Mutating a nanobody against pseudouridine synthase

The target is a pseudouridine synthase from Pseudomonadota: MSSTSPSPAKAAKPVAIAQILFSQGFGTRRHCAALVEHGLVSVAGEVVEDPRQTFDTTGLVFEVEGQVWPYHEKALILLHKPAGYECSRKPSHHPSVFSLLPEPLRNRDIQPVGRLDEDTTGLLLLTDDGPLQHKLTSPKYHVPKLYQATCKAELDELQLRRLVEGVLLEERNPKLAEEPVRAVSAERLPDGRLQMALTEGRYHQAKRMVAAVGNRVLALHRQRIGALELPAELPCGGWIWLDDRQRDLAMSDPTSTPDSSSARSGGTPA

The starting nanobody, numbered sequentially along its chain: DVQLQASGGGSVQAGGSLRLSCVASQNISNFLVLGWYRQVPGSQRERVALIIDERPIYAGSVEGRFTISRDNAKNSIYLQMNNLKPEDSAVYYCRASDDDSYWGQGTQVTVSS

Backbone model:
Amino acid sequence: MSSTSPSPAKAAKPVAIAQILFSQGFGTRRHCAALVEHGLVSVAGEVVEDPRQTFDTTGLVFEVEGQVWPYHEKALILLHKPAGYECSRKPSHHPSVFSLLPEPLRNRDIQPVGRLDEDTTGLLLLTDDGPLQHKLTSPKYHVPKLYQATCKAELDELQLRRLVEGVLLEERNPKLAEEPVRAVSAERLPDGRLQMALTEGRYHQAKRMVAAVGNRVLALHRQRIGALELPAELPCGGWIWLDDRQRDLAMSDPTSTPDSSSARSGGTPA
Amino acid sequence: DVQLQASGGGSVQAGGSLRLSCVASQNISNFLVLGWYRQVPGSQRERVALIIDERPIYAGSVEGRFTISRDNAKNSIYLQMNNLKPEDSAVYYCRASDDDSYWGQGTQVTVSS
């Protein structure tokens, strides 16, 4: 009886529109109530003027001052990081990556996942989901990050082999200095760049590993986290929301093909 | 308890300018939202310009032509209206709000072609 017919997922508790705005980063509670009371917020094409009016947040899309915003209980975004930006809210010498985001996202407690150096480009995730951030950055979960590097010279076969077999890096911490780091993979791309997968995130690790084998990184780009690729159509400096499928890809082992992860879960004809 | 007195309306030809004033009986720095609305007979009152905190927000139909401002020392809210059009003809009401909302009595603006 009860176990053979799955209950529909419990409906999300309706939330007041002013609280929705507050949760999404649109300002203080008073500011969000004022936006609503003064007719600056719409849902489904209808202006909402009662800040206490409630909405189901499942799949909710709303407008503030004519700009469309999807509701996300937890934020997860992908930014195509340009060179010249620091992954810090309090940058030292270069502008923050947060300056590339709209104000509501800056006001949420999102944090970079697997920071990138100022001069490194490519795939940067930001989230306020602490467990997800931990899983993506902890070496014990072995989520690989794929880097592409332009080097002073193309790496030869010995250099590539040494990256996989392991190199020692200079470290202040003696435990780290004694433990070699290994690329999961290292290969030349047809255009001569190095492509290398790493599961750790030591300070300047990709650059220092290349230096240890007798070469030098001139430009570094992160192309993939887990099985999640940087979208080809996302311009440098652009950002997008990620959905649940893309979240799952970021946590996936890229040695498993994307077809196996997506096709097999729902592919059986019934 | 808070009184707002609007003034500065009048008749003007298209392309002209007017400046509306609204004097509050309390310190206007106490209000989160200050603004101007307008109403044509038979229509709903519509938002023209607001200041929420310190950020001005304009209706699309007046953006670039109208400027809202405040003078805390004079407890006054202003609406500078430039390049007026006949469709700007309306009664203009000032508003101040925080937890409660207070309205001025209105001032008539008539723009002739």
């Amino acid at each position: 009886m009860s176990s053979t017919s799955p209950s529909p997922a419990k409906a999300a508790k309706p939330v007041a529109i002013a609280q929705i705005l507050f949760s999404q980063g649109f300002g203080t509670r008073r500011h969000c109530a004022a936006l609503v009371e003064h007719g600056l917020v719409s849902v489904a094409g209808e202006v909402v003027e009662d800040p206490r009016q409630t909405f189901d947040t499942t799949g909710l899309v709303f407008e503030v001052e004519g700009q469309v915003w999807p509701y996300h209980e937890k934020a997860l975004i992908l930014l195509h990081k340009p060179a010249g930006y620091e992954c810090s809210r309090k940058p030292s010498h270069h502008p923050s990556v947060f300056s590339l985001l709209p104000e509501p996202l800056r006001n949420r407690d999102i944090q970079p996942v697997g920071r990138l150096d100022e001069d490194t480009t490519g795939l940067l995730l930001l989230t306020d989901d602490g467990p997800l951030q931990h899983k993506l950055t902890s070496p014990k979960y072995h989520v690989p990050k794929l880097y592409q590097a332009t080097c002073k010279a193309e790496l030869d076969e010995l250099q590539l082999r040494r990256l996989v077999e392991g190199v020692l890096l200079e470290e202040r911490n003696p435990k780290l200095a004694e433990e070699p780091v290994r690329a999961v993979s290292a290969e030349r791309l047809p255009d001569g760049r190095l492509q290398m997968a790493l599961t750790e995130g030591r300070y300047h690790q990709a650059k220092r590993m290349v230096a240890a084998v007798g070469n030098r990184v001139l430009a570094l780009h992160r192309q993939r986290i887990g099985a999640l690729e940087l979208p080809a159509e996302l311009p440098c400096g652009g950002w997008i929301w990620l959905d649940d499928r893309q979240r799952d890809l970021a946590m996936s082992d890229p040695t498993s093909t994307p077809d196996s992860s997506s096709a097999r879960s729902g592919g059986t004809p019934a | 308890d808070v009184q707002l007195q609007a003034s500065g309306g009048g008749s003007v030809q298209a392309g002209g300018s007017l400046r509306l004033s609204c004097v509050a009986s309390q310190n206007i720095s106490n209000f989160l939202v200050l603004g101007w609305y307008r109403q044509v007979p038979g229509s709903q009152r519509e938002r023209v310009a607001l200041i929420i905190d310190e950020r001005p927000i304009y209706a699309g139909s007046v953006e670039g032509r109208f400027t809202i401002s405040r003078d805390n020392a004079k407890n006054s809210i202003y609406l500078q209206m430039n390049n007026l059009k006949p469709e700007d003809s309306a009664v203009y009401y000032c508003r101040a709000s925080d937890d409660d909302s207070y309205w001025g009595q209105g001032t008539q603006v008539t723009v002739s072609s």

All structures and binding outcomes here are computed predictions, with no experimental measurements behind them.

Round 1. Were the binder to take on R95K in CDR3, the predicted result would be a loss of binding. Lysine keeps the positive charge but offers fewer hydrogen-bond donors than arginine. Neither version docks reliably, so contacts cannot explain the loss, and the starting design remains the running best.

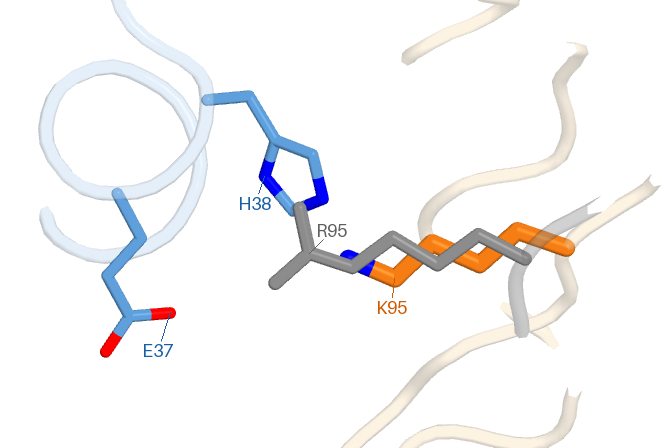
R95K beside target Glu37 and His38, with the old side chain in gray, the new one in orange and target residues in blue. Here and below, any dashes link polar atoms that lie close in one sampled model; a bond that most other predictions lack is treated as absent in the text.

Round 2. Due to V33Q in CDR1, the modelled interaction is undermined. A compact hydrophobic side chain becomes longer and polar, but the binder's placement stays too uncertain to show why this matters. Val33 is retained.

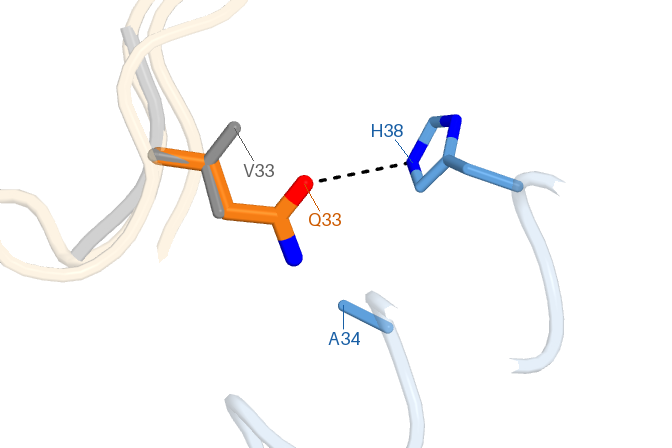
V33Q near target Ala34 and His38, with the old binder laid onto the new pose.

Round 3. Our model estimates that D53H/R55D/R95Y/S97N diminishes binding. The set removes one negative charge and reverses a positive one in CDR2, and puts neutral polar residues into CDR3. No dependable pose emerges to explain the decline, and the set is dropped.

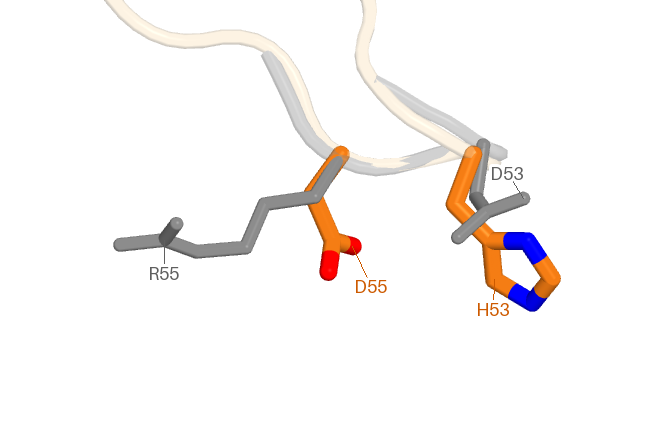
R55D and D53H, with the old binder laid onto the new pose and no target residue close enough to draw.

Round 4. Were the binder to take on S97M in CDR3, weaker binding would be expected. Methionine offers more hydrophobic surface than serine, but the docking remains unresolved and the cause is unknown. Ser97 stays.

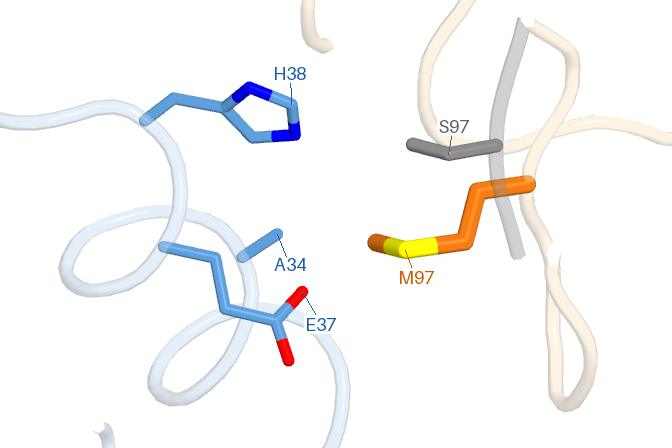
S97M with target Ala34, Glu37 and His38.

Round 5. With L32F/D53S/R95H/D98N, the predicted interaction is essentially undisturbed. Adding a ring to CDR1 and neutralizing charges in CDR2 and CDR3 still yields no trustworthy complex. The starting design remains the running best.

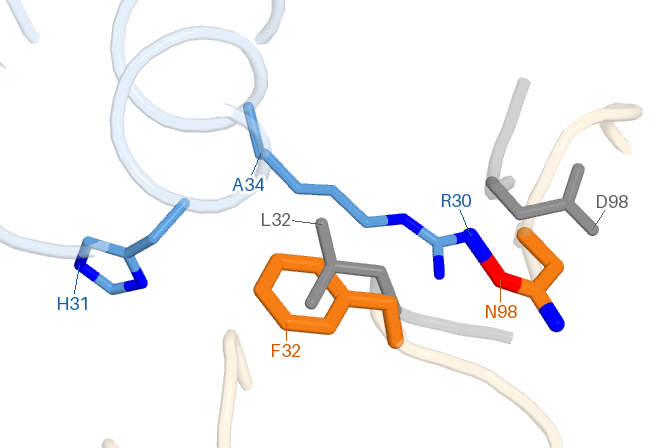
L32F and D98N with target Arg30, His31 and Ala34.

Round 6. Our model estimates that L32Y/R95H boosts binding, and a credible pose appears for the first time. In CDR1, Tyr32 lies against Arg30, His31 and Ala34 on a target helix and hydrogen-bonds to His31. In CDR3, His95 rests against target His38. Tyrosine plausibly suits this surface because it pairs a flat ring with a polar hydroxyl. Round 5 also had His95, with Phe32, but its other changes prevent a clean comparison. Both mutations enter the running best.

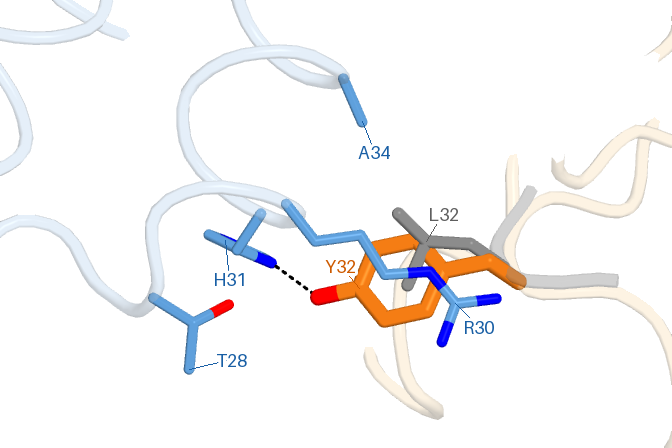
L32Y with target Thr28, Arg30, His31 and Ala34.

Round 7. Were the binder to take on V33Y/I52F/D53Y/D98Y, the predicted result would be a large loss of binding. In the running best, Val33 sits against target His38 and Ile52 against target His31, while Asp53 and Asp98 only graze target His31 and Arg30, respectively. With aromatic rings at all these sites, the pose becomes unreliable. Crowding against the helix is a possible cause, though no single mutation can be blamed. The set is discarded.

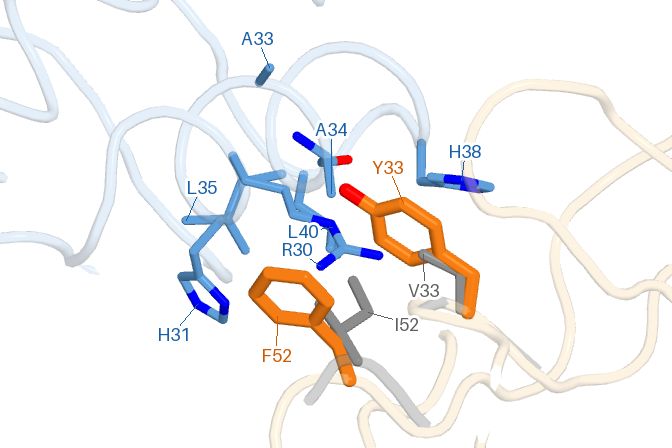
V33Y and I52F along the target's Arg30 to Leu40 stretch, with the variant laid onto the earlier design's pose.

Round 8. Due to Y32T/I52D, the modelled interaction is severely undermined, and the binder no longer docks convincingly. Threonine lacks the ring that covered target Arg30, His31 and Ala34, and aspartate puts a charge where Ile52 met target His31. Stripping nonpolar surface from both sites probably removes too much support. The running best stands.

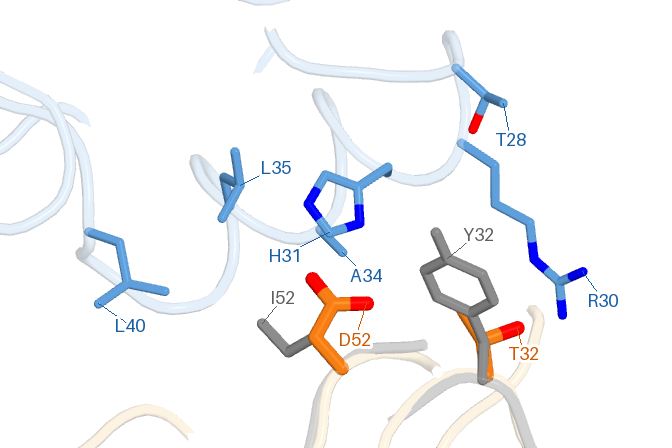
Y32T and I52D near target Arg30, His31, Ala34 and Leu35, with the variant laid onto the earlier design's pose.

Round 9. Our model estimates that I57Y in CDR2 greatly boosts binding. Ile57 contacts the target loop residues Leu40 and Glu65. Tyr57 keeps these contacts, extends to Leu35 and His31 on the helix, and hydrogen-bonds to His31. Its length and hydroxyl appear to let it bridge loops and helix. Nearby, binder Tyr32 gains a hydrogen bond to the backbone of target His31, binder Ile52 meets target Ala34, and binder Arg55 moves its salt bridge from target Glu65 to Glu103. Tyr57 is carried forward.

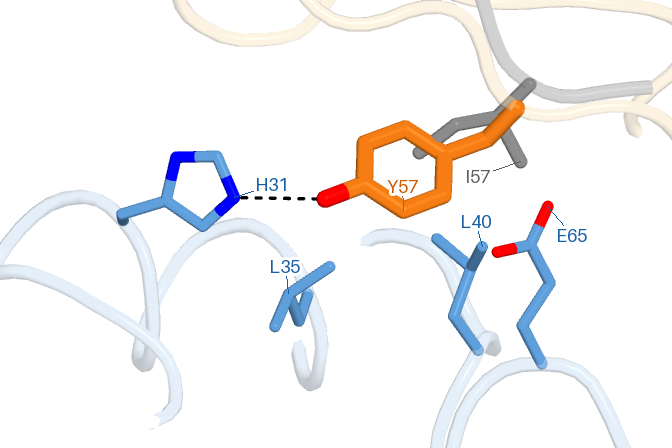
I57Y with target His31, Leu35, Leu40 and Glu65.

Round 10. Were the binder to take on V33T/R55K/H95R/D99K, the predicted result would be an improvement in binding. Thr33, similar in size to valine, stays against target His38 and adds a hydrogen bond to it. The restored Arg95 also hydrogen-bonds to His38, which His95 now only brushed. Lys55 preserves the salt bridge with target Glu103, and binder position 99 makes no lasting contact with either side chain. Better polar pairing around His38 is a reasonable explanation, but the mutations are not separated. The whole set joins the running best.

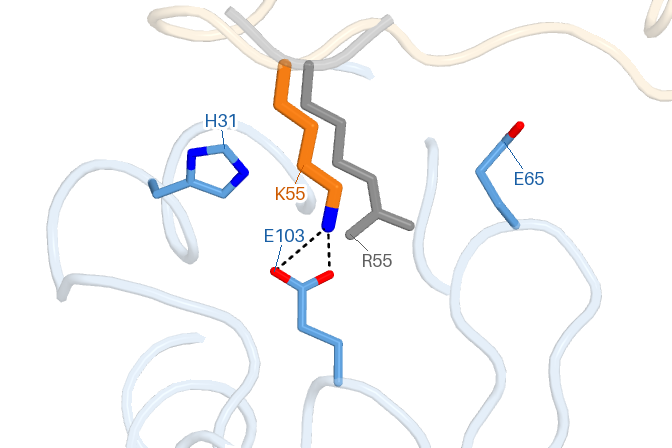
R55K with target His31, Glu65 and Glu103.

Round 11. Due to Y57I, the predicted interaction is strongly undermined. Isoleucine retains target Leu40 but loses His31, including the hydrogen bond, along with Leu35 and Glu65. Binder Ile52 also parts from target Leu35. Binder Tyr37 and Ser97 gain hydrogen bonds to target His38 and Arg95 packs against it, but these evidently do not compensate. The reversal confirms the value of Tyr57, which is kept.

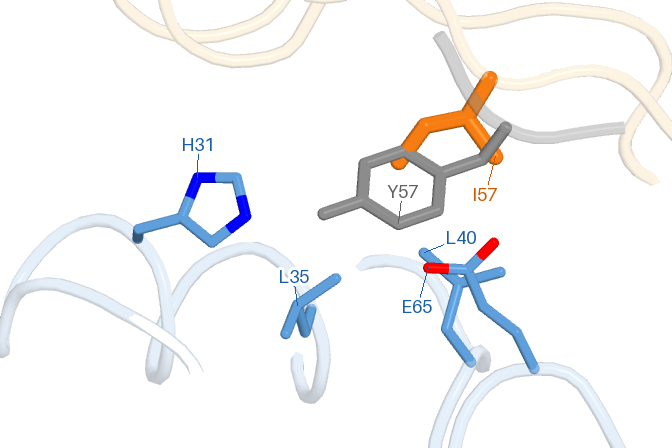
Y57I with target His31, Leu35, Leu40 and Glu65.

Round 12. Our model estimates that Y32Q/K55V leaves binding about the same. Gln32 gives up the tyrosine's contacts with target His31 and Ala34, but stays against Arg30 and hydrogen-bonds to its backbone. Val55 trades the salt bridge with target Glu103 for packing against His31. Binder Asp53 gains a salt bridge with target Arg30 and a hydrogen bond to His31. These gains may offset the losses, suggesting that neither Tyr32 nor Lys55 is indispensable. The running best is unchanged.

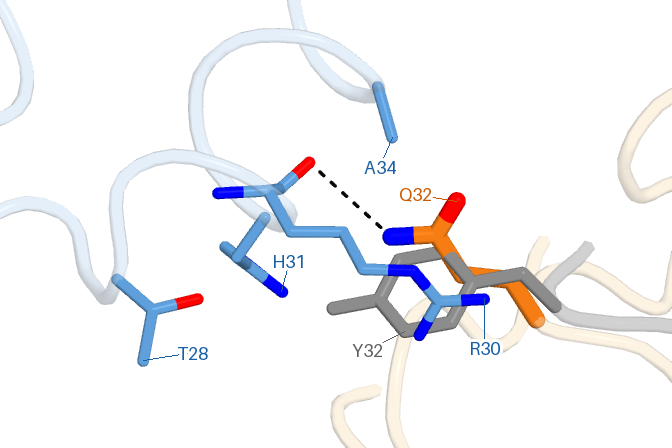
Y32Q with target Thr28, Arg30, His31 and Ala34.

Round 13. Were the binder to take on Y32D/D53L/A59H/R95Q, a loss of binding would be expected. Asp32 forms a salt bridge with target Arg30, but the tyrosine's packing and backbone hydrogen bond disappear, as does binder Asp98's bridge to that arginine. Gln95 makes only glancing contact with target His38, losing the hydrogen bond. Leu53 now lies against target Arg30 and His31, binder Lys55 meets His31, and binder Tyr37 hydrogen-bonds to His38. Position 59 has no stable contact before or after. The new charge pair may simply replace the old one, leaving the other losses uncovered. The set is dropped.

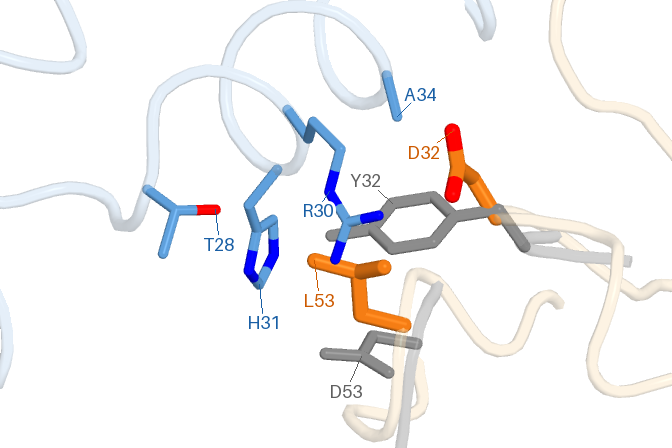
Y32D and D53L with target Thr28, Arg30, His31 and Ala34.

Round 14. Due to Y32F/E54D/Y57I/S97T, the modelled interaction is sharply undermined. Phe32 keeps the packing on target Arg30, His31 and Ala34 but loses the backbone hydrogen bond. Ile57 reaches only target Leu40 and Glu65, and binder Thr33 loses its hydrogen bond to target His38. Position 54 still has no lasting contact, and position 97 still just skims His38. Y57I alone causes a similarly large drop in round 11, so it is the likeliest cause. Nothing is retained.

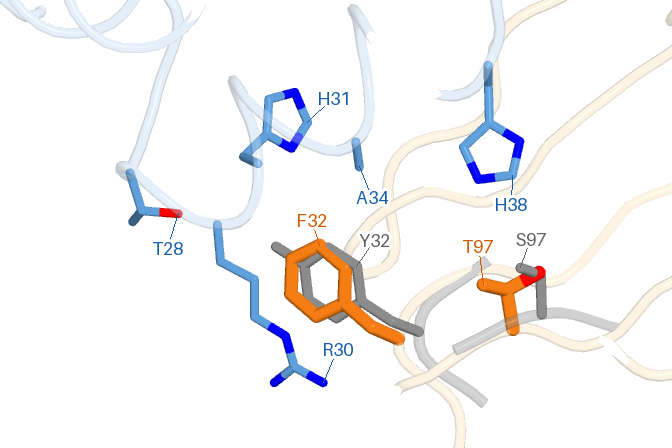
Y32F and S97T with target Thr28, Arg30, His31, Ala34 and His38.

Round 15. Our model estimates that T33V/Y57I diminishes binding. Val33 touches target His38 without a hydrogen bond, Ile57 loses target His31 and Leu35, and binder Ile52 loses target Ala34 and Leu35. Binder Tyr32 shifts its hydrogen bond from the backbone of target His31 to the side chain. The contacts do not explain why the decline is milder than with Y57I alone. The running best stands.

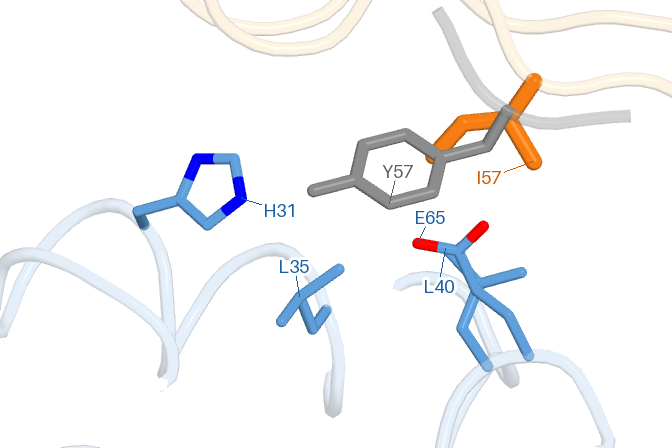
Y57I with target His31, Leu35, Leu40 and Glu65.

Round 16. Were the binder to take on N30L/Y57I, the predicted result would be a large loss of binding. Binder position 30, in CDR1, makes no steady contact as either residue. Ile57 again keeps target Leu40 and Glu65 while losing His31 and Leu35. Binder Tyr32 makes the same hydrogen-bond shift as in round 15, and binder Ser97 gains a bond to target His38. The missing tyrosine probably accounts for the drop, and both mutations are discarded.

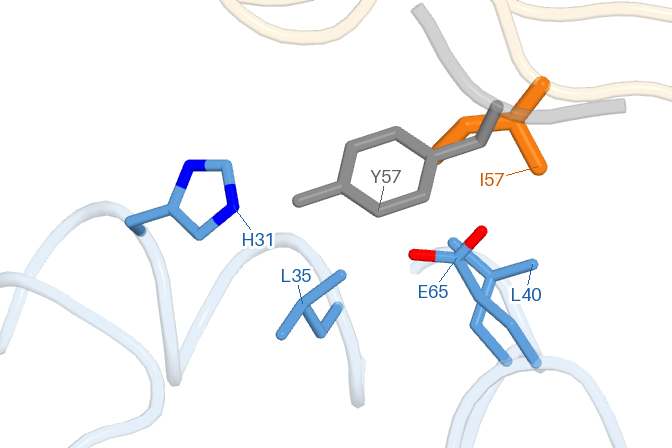
Y57I with target His31, Leu35, Leu40 and Glu65.

The best design overall comes from round 10 and differs from the start by L32Y/V33T/R55K/I57Y/D99K. It is predicted to bind far better than the start, with moderate confidence in the modelled interface.

Its sequence is: DVQLQASGGGSVQAGGSLRLSCVASQNISNFYTLGWYRQVPGSQRERVALIIDEKPYYAGSVEGRFTISRDNAKNSIYLQMNNLKPEDSAVYYCRASDKDSYWGQGTQVTVSS

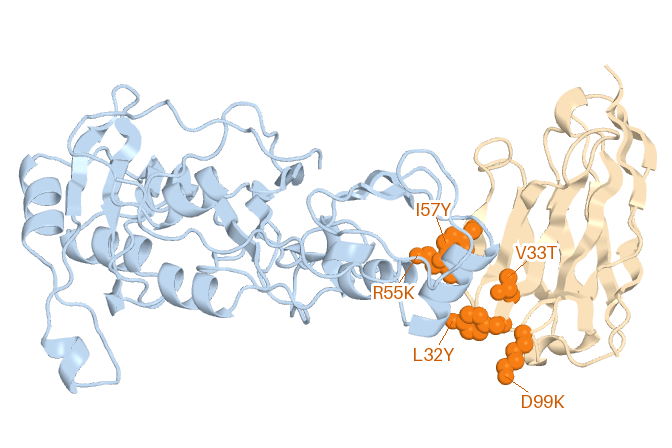
The whole final complex, with the target in pale blue, the binder in pale orange and side chains that differ from the start as orange spheres.

Against this target, the predictions favor a binder that covers the helix from Arg30 to His38 and reaches the loop residues Leu40 and Glu65. The clearest preference is for tyrosine at binder position 57, spanning these regions and hydrogen-bonding to target His31. Position 32 suits a side chain that both packs and hydrogen-bonds near target Arg30 and His31: tyrosine, or glutamine when accompanied by Val55. Hydrophobic Ile52 covers target His31, Ala34 and Leu35.

Around target His38, the favored design uses a small polar Thr33, a long hydrogen-bond donor in Arg95, and nonpolar packing from Leu50. Its framework Arg47 bonds to the His38 backbone and lies against target Leu40, although positions 47 and 50 are never varied. Binder Lys55 and Asp98 pair with target Glu103 and Arg30, and the Lys55 bridge appears replaceable. The predictions most clearly disfavor shortening Tyr57 to isoleucine. On evidence from combined mutations only, they also disfavor loading positions 33, 52, 53 and 98 with aromatic rings, and replacing Tyr32 and Ile52 with small polar or acidic residues.